# Side-chain requirements of a minibinder against a CRISPR-associated protein

A leucine at the start of a helix marks the centre of the site examined here, on a CRISPR-associated protein from the Bacteroidota/Chlorobiota group. Before it lies a short methionine-glycine-glutamate loop, after it the helix presents phenylalanines, and nearby strands offer hydrogen-bonding groups.

Target sequence: MLLNLSNHPSSSWPEKQIQEANRLFGDIRDMPFPHIDPEASEEDIQRLSEVYKEDILAMRPQAVHIMGELTFCFQLVFKLRQVGIPCLASTTHRTTEDLPNGTKISKFEFVRFRKYDL

Starting minibinder, 73 residues: SDEPWTDQELWFLDLIDSNPPEAYSQFEAAIALAKALGGGLFGSFFARHLRAFRQYADRFPESFERILRRFRS

In silico complex, binder last:
Amino acid sequence: MLLNLSNHPSSSWPEKQIQEANRLFGDIRDMPFPHIDPEASEEDIQRLSEVYKEDILAMRPQAVHIMGELTFCFQLVFKLRQVGIPCLASTTHRTTEDLPNGTKISKFEFVRFRKYDL
Amino acid sequence: SDEPWTDQELWFLDLIDSNPPEAYSQFEAAIALAKALGGGLFGSFFARHLRAFRQYADRFPESFERILRRFRS
Repeated sequence: MLLNLSNHPSSSWPEKQIQEANRLFGDIRDMPFPHIDPEASEEDIQRLSEVYKEDILAMRPQAVHIMGELTFCFQLVFKLRQVGIPCLASTTHRTTEDLPNGTKISKFEFVRFRKYDL
Repeated sequence: SDEPWTDQELWFLDLIDSNPPEAYSQFEAAIALAKALGGGLFGSFFARHLRAFRQYADRFPESFERILRRFRS
């Protein structure tokens, strides 16, 4: 099982990303990324990341996909690596196209899951 | 560039455009964390995210230098 700790539920992922997650990890569970108070202290973030580490450990995921606010994200990645749970980002090619009307758009193509290395 | 971006890098790049003060806070916190983990300012953590951080530095060179001065010693 892949745990998706982000505010992009797996139902919204590109089909190739869902297929790759299922191929590597069997199934996907979504967990919302917490709101991080801009006034939170470093100690608050450490406490919150410890709570999430314990909850995630109890779920016994094979890996955690995580994306969001950096101070919480990297604290939690650090803690999960210490207990042997790999943490992943997704990777994508981003291309920018100019439309005939002068508008610019970005296109994204999923490539792979990539391990955080902290 | 030819190398794909992580979604975390894209999140930060989008933050640079949509909320520059928050991008400053996030970048500063990332440097503080990298230093606390004992990797120094340019340890393996920064090497993996350097492309996104370089984009911040290109957009806000004075803010980038201010942050670096705080953690240089």

Binding has not been measured, and every structure and effect described here is a computational prediction.

In the starting design, the binder's N-terminal loop runs along target residues A89 to H93. From binder helix 1, D7 hydrogen-bonds to target H65 and S90, while Q8 and W11 meet the target stretch from M67 to the central leucine, L70. Binder helices 2 and 3 cover the target helix that carries L70, F74 and F78. Each mutant is made from the running best, initially this design, and compared with it.

## 1. D2Y+P4M+T6F+L37M

Within the binder, the D2Y+P4M+T6F+L37M changes greatly decrease its predicted affinity for the target. Binder P4 originally rests against target T91, T92, H93 and V111, binder T6 against target A89, and binder L37 against target F78, while D2 hardly participates. The mutant cannot be placed reliably. Larger side chains may crowd the N-terminal loop, but no single change is isolated.

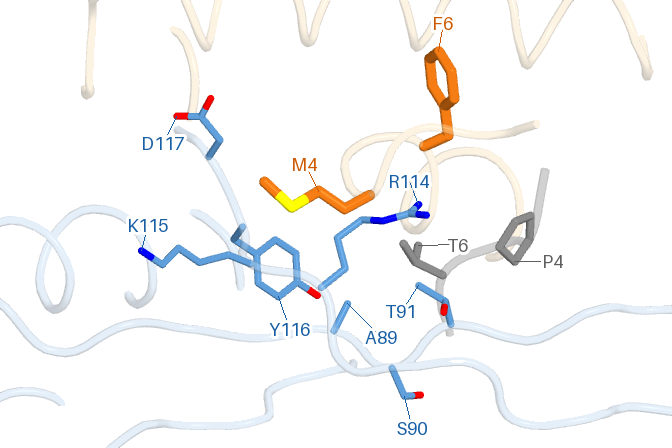
Binder changes P4M+T6F are overlaid on the earlier pose, with old side chains gray, new ones orange, and target residues including A89, T91 and R114 blue. Throughout, dashed lines are the polar contacts of just the one model drawn; the description keeps to bonds found in a majority of the models.

## 2. E3Y+T6H+A29N+F45L

If we introduce E3Y+T6H+A29N+F45L, what we see is far looser predicted binding. In the running best, F45 on binder helix 3 contacts target F74 and L118, and binder T6 meets target A89; binder E3 and A29 only graze the surface. Losing the aromatic ring could weaken a hydrophobic cluster, although the mutant's pose is too uncertain to tell.

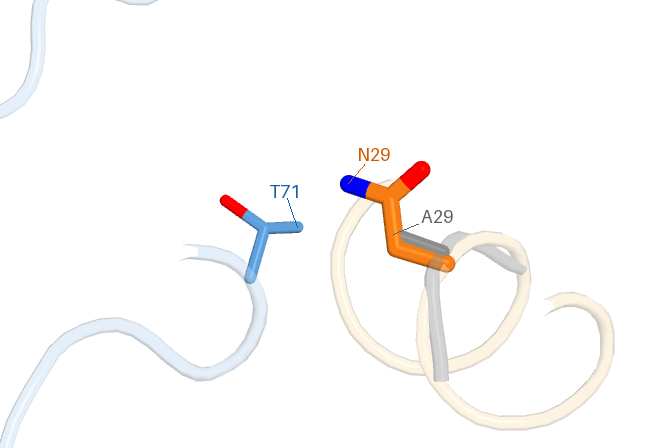
Binder change A29N is overlaid on the earlier pose beside target T71.

## 3. D7K

It is the D7K mutant that is assessed here, and its modelled binding is much weaker than that of the running best. At the start of binder helix 1, D7 hydrogen-bonds to target H65 and to both the side chain and backbone of target S90. Lysine yields no dependable complex, probably because a long, positive side chain cannot replace a compact hydrogen-bond acceptor.

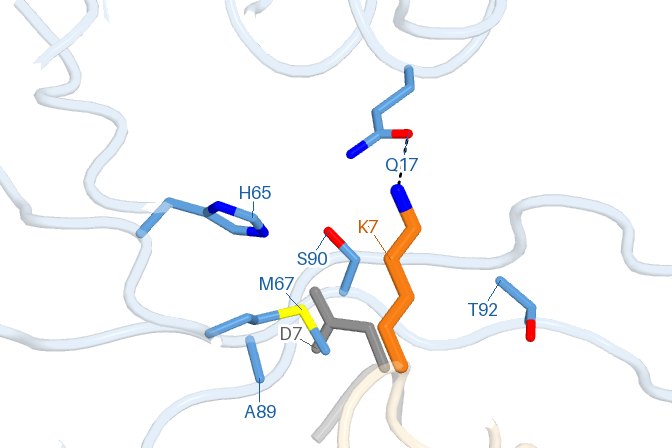
Binder change D7K is shown with target H65, M67 and S90.

## 4. Q8E

Introduce Q8E and the result is a steep decline in predicted binding. Binder Q8 lies against target M67 and L70, hydrogen-bonding to target Y116 and the G68 backbone. Glutamate has nearly the same shape, yet leaves the binder without a settled position. The likely cause is that it removes a hydrogen-bond donor and puts a charge among nonpolar neighbours.

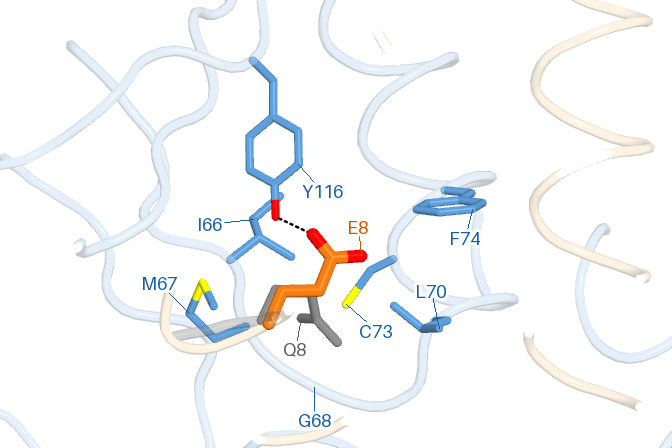
Binder change Q8E is shown with target M67, G68, L70 and Y116.

## 5. L33Y

Predicted engagement of the target by the L33Y mutant persists essentially unchanged. On binder helix 2, L33 touches target F74. Tyrosine keeps that contact, reaches target Q75 and hydrogen-bonds to the F74 backbone. The new bond may merely repay the cost of stripping water from the hydroxyl, and the change is not kept.

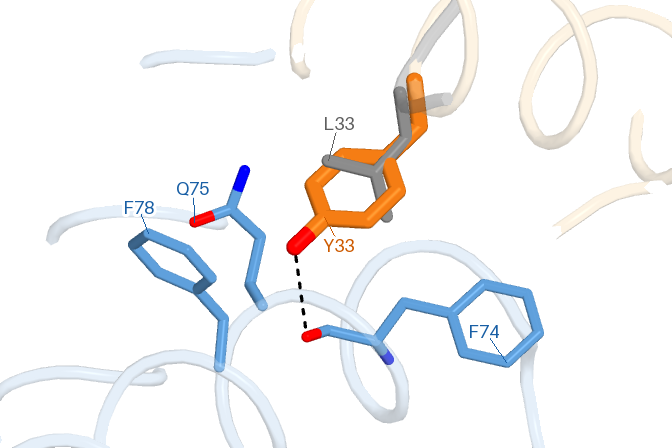
Binder change L33Y is shown with target F74, Q75 and F78.

## 6. L13Q

In our computational screen, L13Q is predicted to leave binding about the same. Leucine and glutamine alike only brush target R94, suggesting that this helix 1 position is peripheral. Elsewhere, binder F12 gains contact with target L70, and binder Q26 loses its hydrogen bond to target E69. The starting design remains the running best.

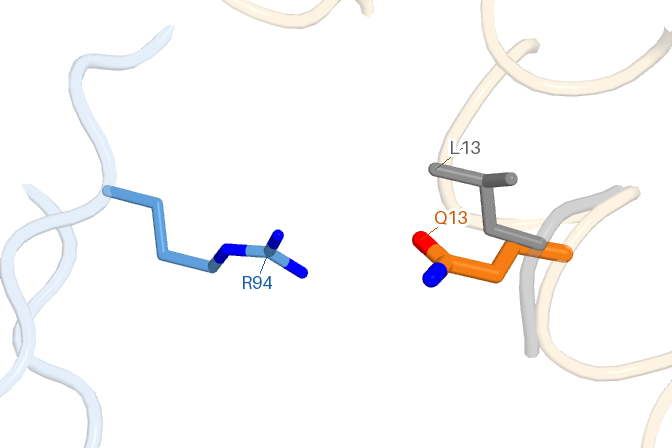
Binder change L13Q is shown beside target R94.

## 7. T6D+Q8F+Q26I+R48H

Together, the T6D+Q8F+Q26I+R48H changes sharply decrease the binder's computed affinity. Binder Q8 and Q26 originally hydrogen-bond to the target backbone at G68 and L70, respectively, which the side chains of phenylalanine and isoleucine cannot do. This may be why no credible pose emerges, though the changes near target A89 and D117 could also contribute.

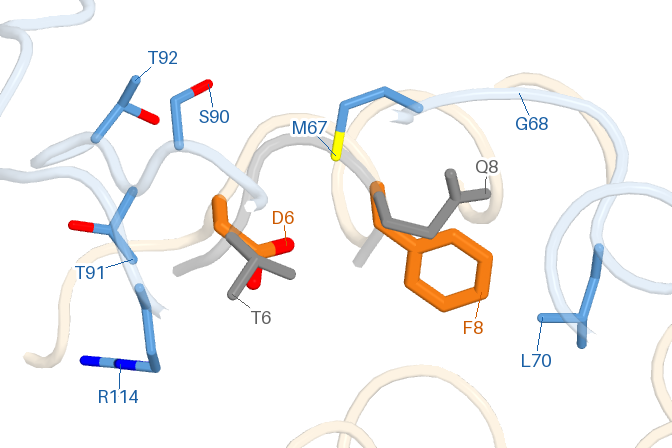
Binder changes Q8F+T6D are shown with target M67, G68, L70 and S90.

## 8. W5Y+L10Q+W11R+R48Y

If we introduce W5Y+L10Q+W11R+R48Y, we see much looser modelled binding. Binder W11 normally covers target M67 through L70, and binder L10 leans on target R94 and F108. Polar replacements plausibly deprive helix 1 of its hydrophobic face, whereas binder W5 bonds through its backbone and R48 is marginal. With the mutant's placement unresolved, the cause remains uncertain.

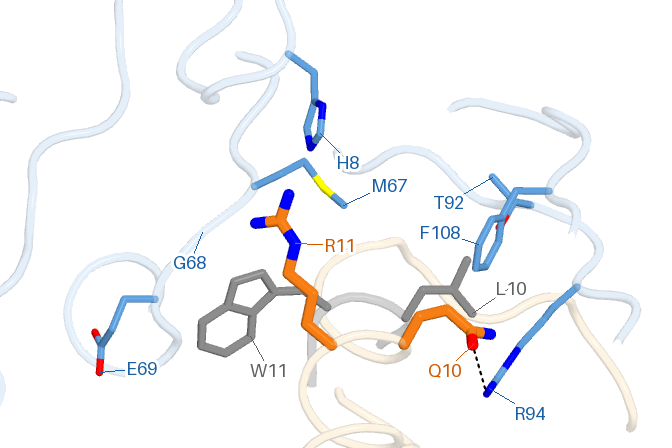
Binder changes W11R+L10Q are shown with target M67, E69, R94 and F108.

## 9. Q8R

The Q8R mutant is assessed here, and its predicted binding is far weaker than that of the running best. No trustworthy complex replaces the one in which binder Q8 bonds to target G68 and Y116. Since both charges fare badly, the space beside target M67 and L70 appears to prefer a neutral side chain.

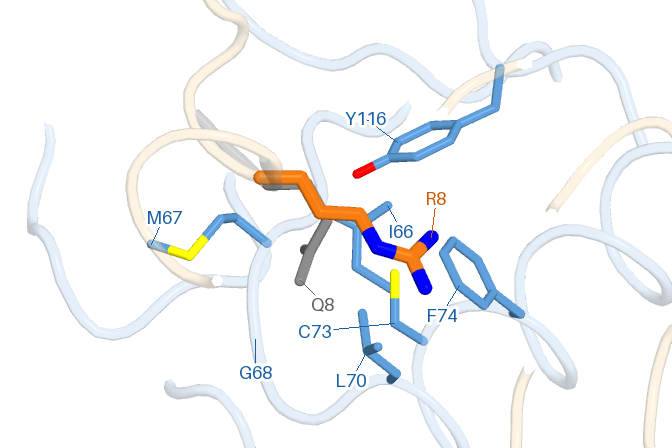
Binder change Q8R is overlaid on the earlier pose with target M67, G68, L70 and Y116.

## 10. W11Y

Introduce W11Y and the result is an improvement in predicted binding. The smaller ring on binder helix 1 still covers target M67, G68 and E69 but leaves target L70, which binder F12 now touches. Binder Q26 loses its hydrogen bond to target E69. Both secondary shifts also accompany L13Q without benefit, so tyrosine may simply fit the target loop better. This mutant becomes the running best.

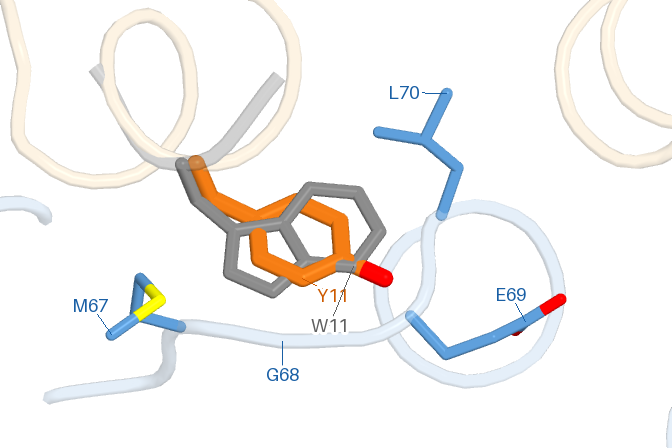
Binder change W11Y is shown with target M67, G68, E69 and L70.

## 11. D2E+E22M+L37F+L41G

Modelled engagement of the target by the D2E+E22M+L37F+L41G mutant wanes. Binder L37 and L41 both sit against target F78, whereas F37 scarcely reaches it and G41 loses it. Binder position 2 gives up a backbone hydrogen bond to target H93, and binder E3 its salt bridge with target R114. These losses seem to outweigh any benefit from binder M22, which contacts target P38 and removes a negative charge near target E69.

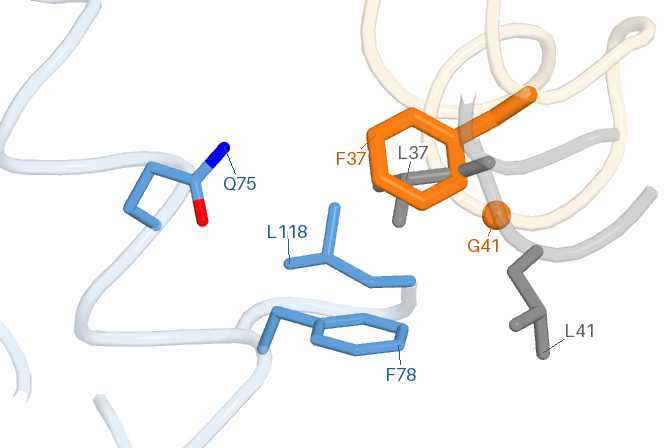
Binder changes L37F+L41G are shown with target Q75, F78 and L118.

## 12. Q26W

In our screen, Q26W is predicted to weaken binding severely. From binder helix 2, Q26 fits against target E69 and L70 and hydrogen-bonds to the L70 backbone. With tryptophan, no convincing arrangement is found; its rigid ring system is probably too large to occupy the amide's place.

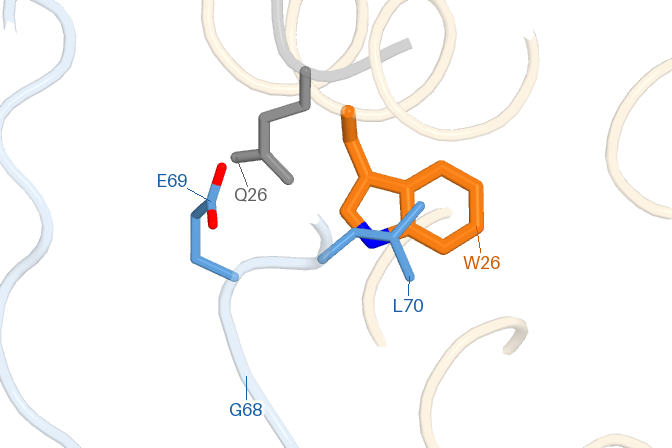
Binder change Q26W is shown with target G68, E69 and L70.

## 13. Q8K+L10F+S44V+F45Y

Within the binder, Q8K+L10F+S44V+F45Y greatly decreases the expected affinity. In the running best, binder L10 meets target F108, binder S44 grazes target D117, and binder F45 nestles among target F74, Y116 and L118. The mutant's contacts cannot be assigned. Charging binder position 8, beside target M67 and G68, is the leading suspect given Q8E and Q8R, but is not isolated here.

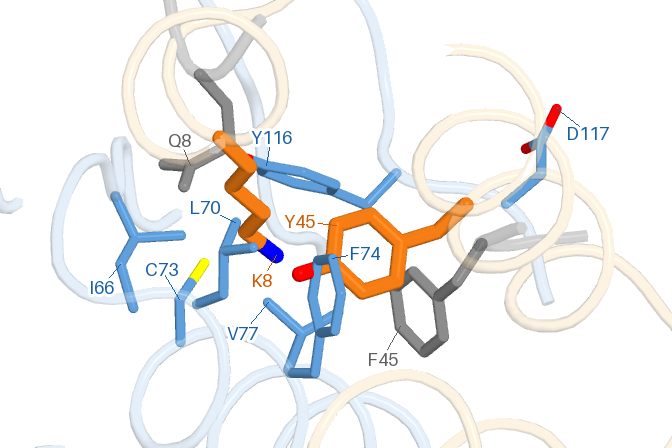
Binder changes F45Y+Q8K are overlaid on the earlier pose with target L70, C73, F74 and Y116.

## 14. Y11W+L33A+A36R+R48D

If we introduce Y11W+L33A+A36R+R48D, we see looser predicted binding. Target L70 gains binder W11 and A30 but loses binder F12. Binder A33 keeps target F74 but not Q75, binder R36 and D48 make only glancing contacts, and the salt bridge from binder E3 to target R114 disappears. Reversing the favourable W11Y change may account for part of the decline.

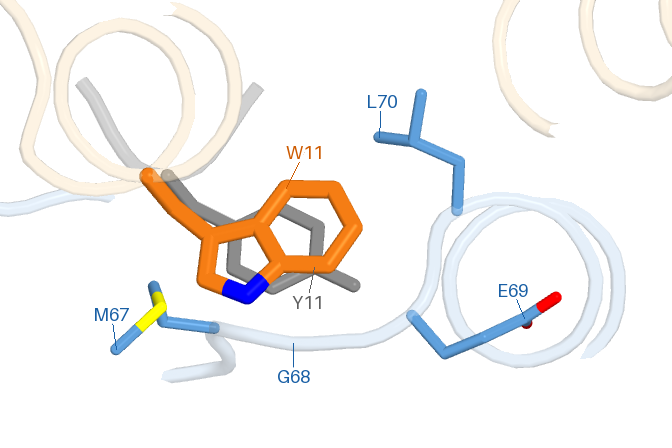
Binder change Y11W is shown with target M67, G68, E69 and L70.

## 15. E3L+P4A+E22M+F53R

For the E3L+P4A+E22M+F53R mutant, computed binding is much weaker than that of the running best. The changes remove the binder carboxylate that pairs with target R114, the proline lying along target T91 to H93, and a helix 3 ring touching target L70. Any of these could outweigh relieving repulsion near target E69, but there is no reliable pose to distinguish them.

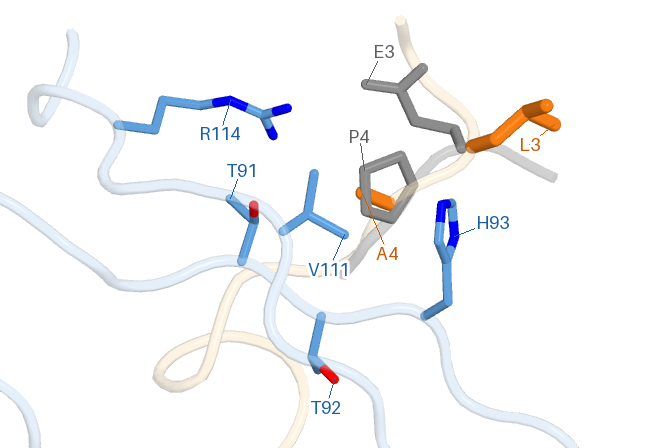
Binder changes P4A+E3L are shown with target T91, T92, H93 and R114.

## 16. W5L+Q8M+Y11N+S44D

Introduce W5L+Q8M+Y11N+S44D and the result is a large decline in predicted binding. The binder loses both the Q8 amide bonded to target G68 and the Y11 ring covering target M67 to E69, and its placement becomes uncertain. A weakened hold on that loop is plausible, although the changes beside target T92 and D117 cannot be excluded.

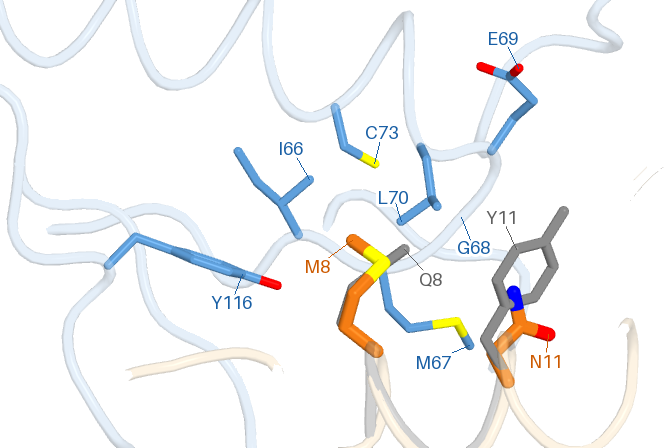
Binder changes Q8M+Y11N are shown with target M67, G68, E69 and Y116.

## 17. Q26Y

Predicted engagement of the target by the Q26Y mutant wanes drastically. Like tryptophan, tyrosine gives no well-defined complex in place of the binder glutamine bonded to the target L70 backbone. Both aromatic residues can donate hydrogen bonds, so the position seems to depend on glutamine's slim shape and reach as well.

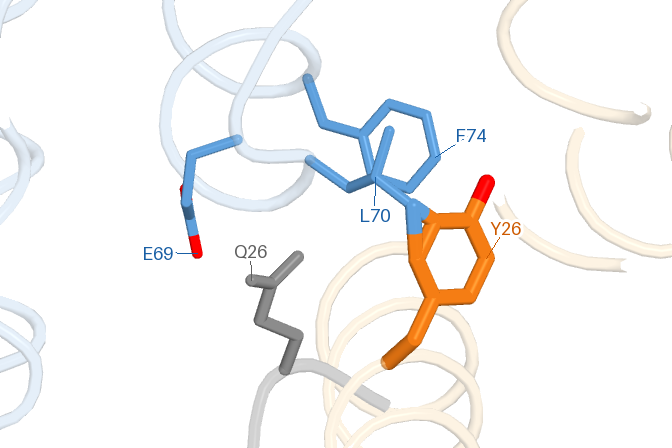
Binder change Q26Y is shown with target E69, L70 and F74.

## 18. L10F+L33A+G39V+H49L

In our screen, L10F+L33A+G39V+H49L is predicted to strengthen binding greatly. In the binder loop after helix 2, G39 has no stable contact, whereas V39 meets target F74, F78 and L118. On binder helix 3, L49 contacts target L70 where H49 touches target F74. Binder F10 retains target F108, and binder A33 retains target F74 while releasing Q75.

In addition, binder S44 now hydrogen-bonds to the target D117 backbone, and binder F45 reaches target C73. Fuller burial of the hydrophobic patch is a likely explanation, though no individual change can claim the credit. The mutant becomes the running best.

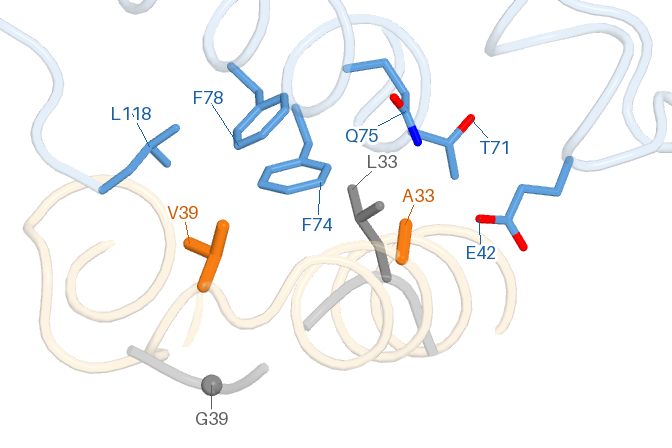
Binder changes L33A+G39V are shown with target F74, Q75, F78 and L118.

## 19. Q8N

Within the binder, the Q8N change decreases its predicted affinity. Asparagine preserves the contact with target M67 and the bond to the G68 backbone, and even adds a hydrogen bond to target Y116. However, binder P4 loses target V111, and binder F27 loses target L70. The shorter amide may reach its partners only by shifting the binder. The penalty is milder than for charged replacements, but glutamine stays.

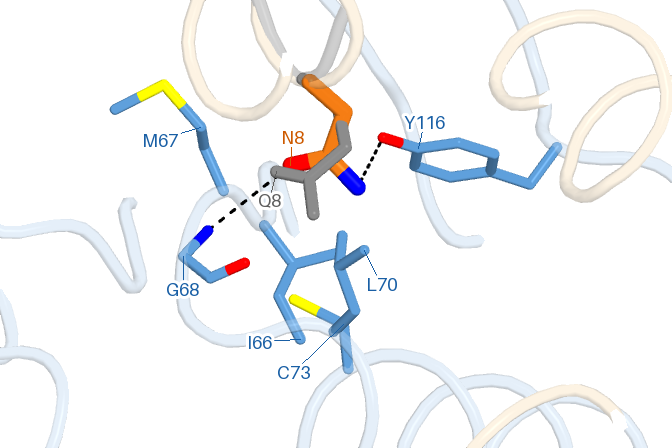
Binder change Q8N is shown with target M67, G68, L70 and Y116.

## The resulting design and the target's preferences

The overall best is mutant 18, which differs from the start by L10F+W11Y+L33A+G39V+H49L. It is predicted to bind far better than the starting design, with a confidently modelled interface.

Final sequence: SDEPWTDQEFYFLDLIDSNPPEAYSQFEAAIAAAKALGVGLFGSFFARLLRAFRQYADRFPESFERILRRFRS

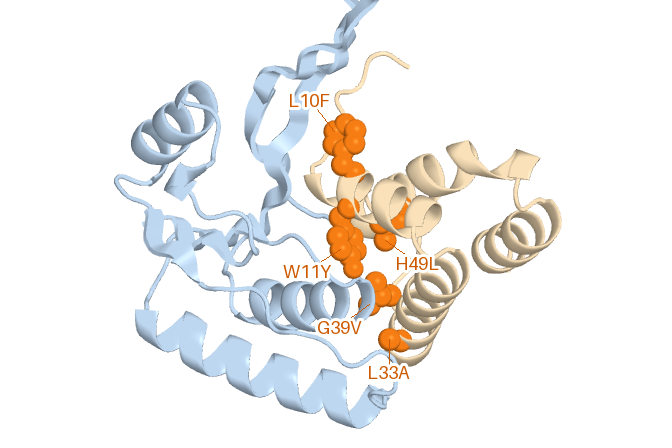
The whole final complex is shown with the target pale blue, the binder pale orange, and side chains that differ from the start as orange spheres.

The predictions favour closely fitted polar anchors: aspartate at binder position 7 for target H65 and S90, and glutamines at binder positions 8 and 26 for the target backbone at G68 and L70. Over the target loop from M67 to E69, they prefer tyrosine to tryptophan at binder position 11. Backbone hydrogen bonds flank these anchors, joining binder W5 to target T92 and binder S44 and F45 to target D117.

They also favour broad hydrophobic cover, although this evidence comes from combined changes. Binder F12, F27, A30 and L49 surround target L70; binder L37, V39 and F45 share the patch formed by target F74, F78 and L118; and binder F10 meets target F108. Binder positions 13 and 33 appear tolerant. What the predictions most clearly disfavour in the binder is lysine at position 7, a charged or shortened side chain at position 8, and a bulky aromatic ring at position 26.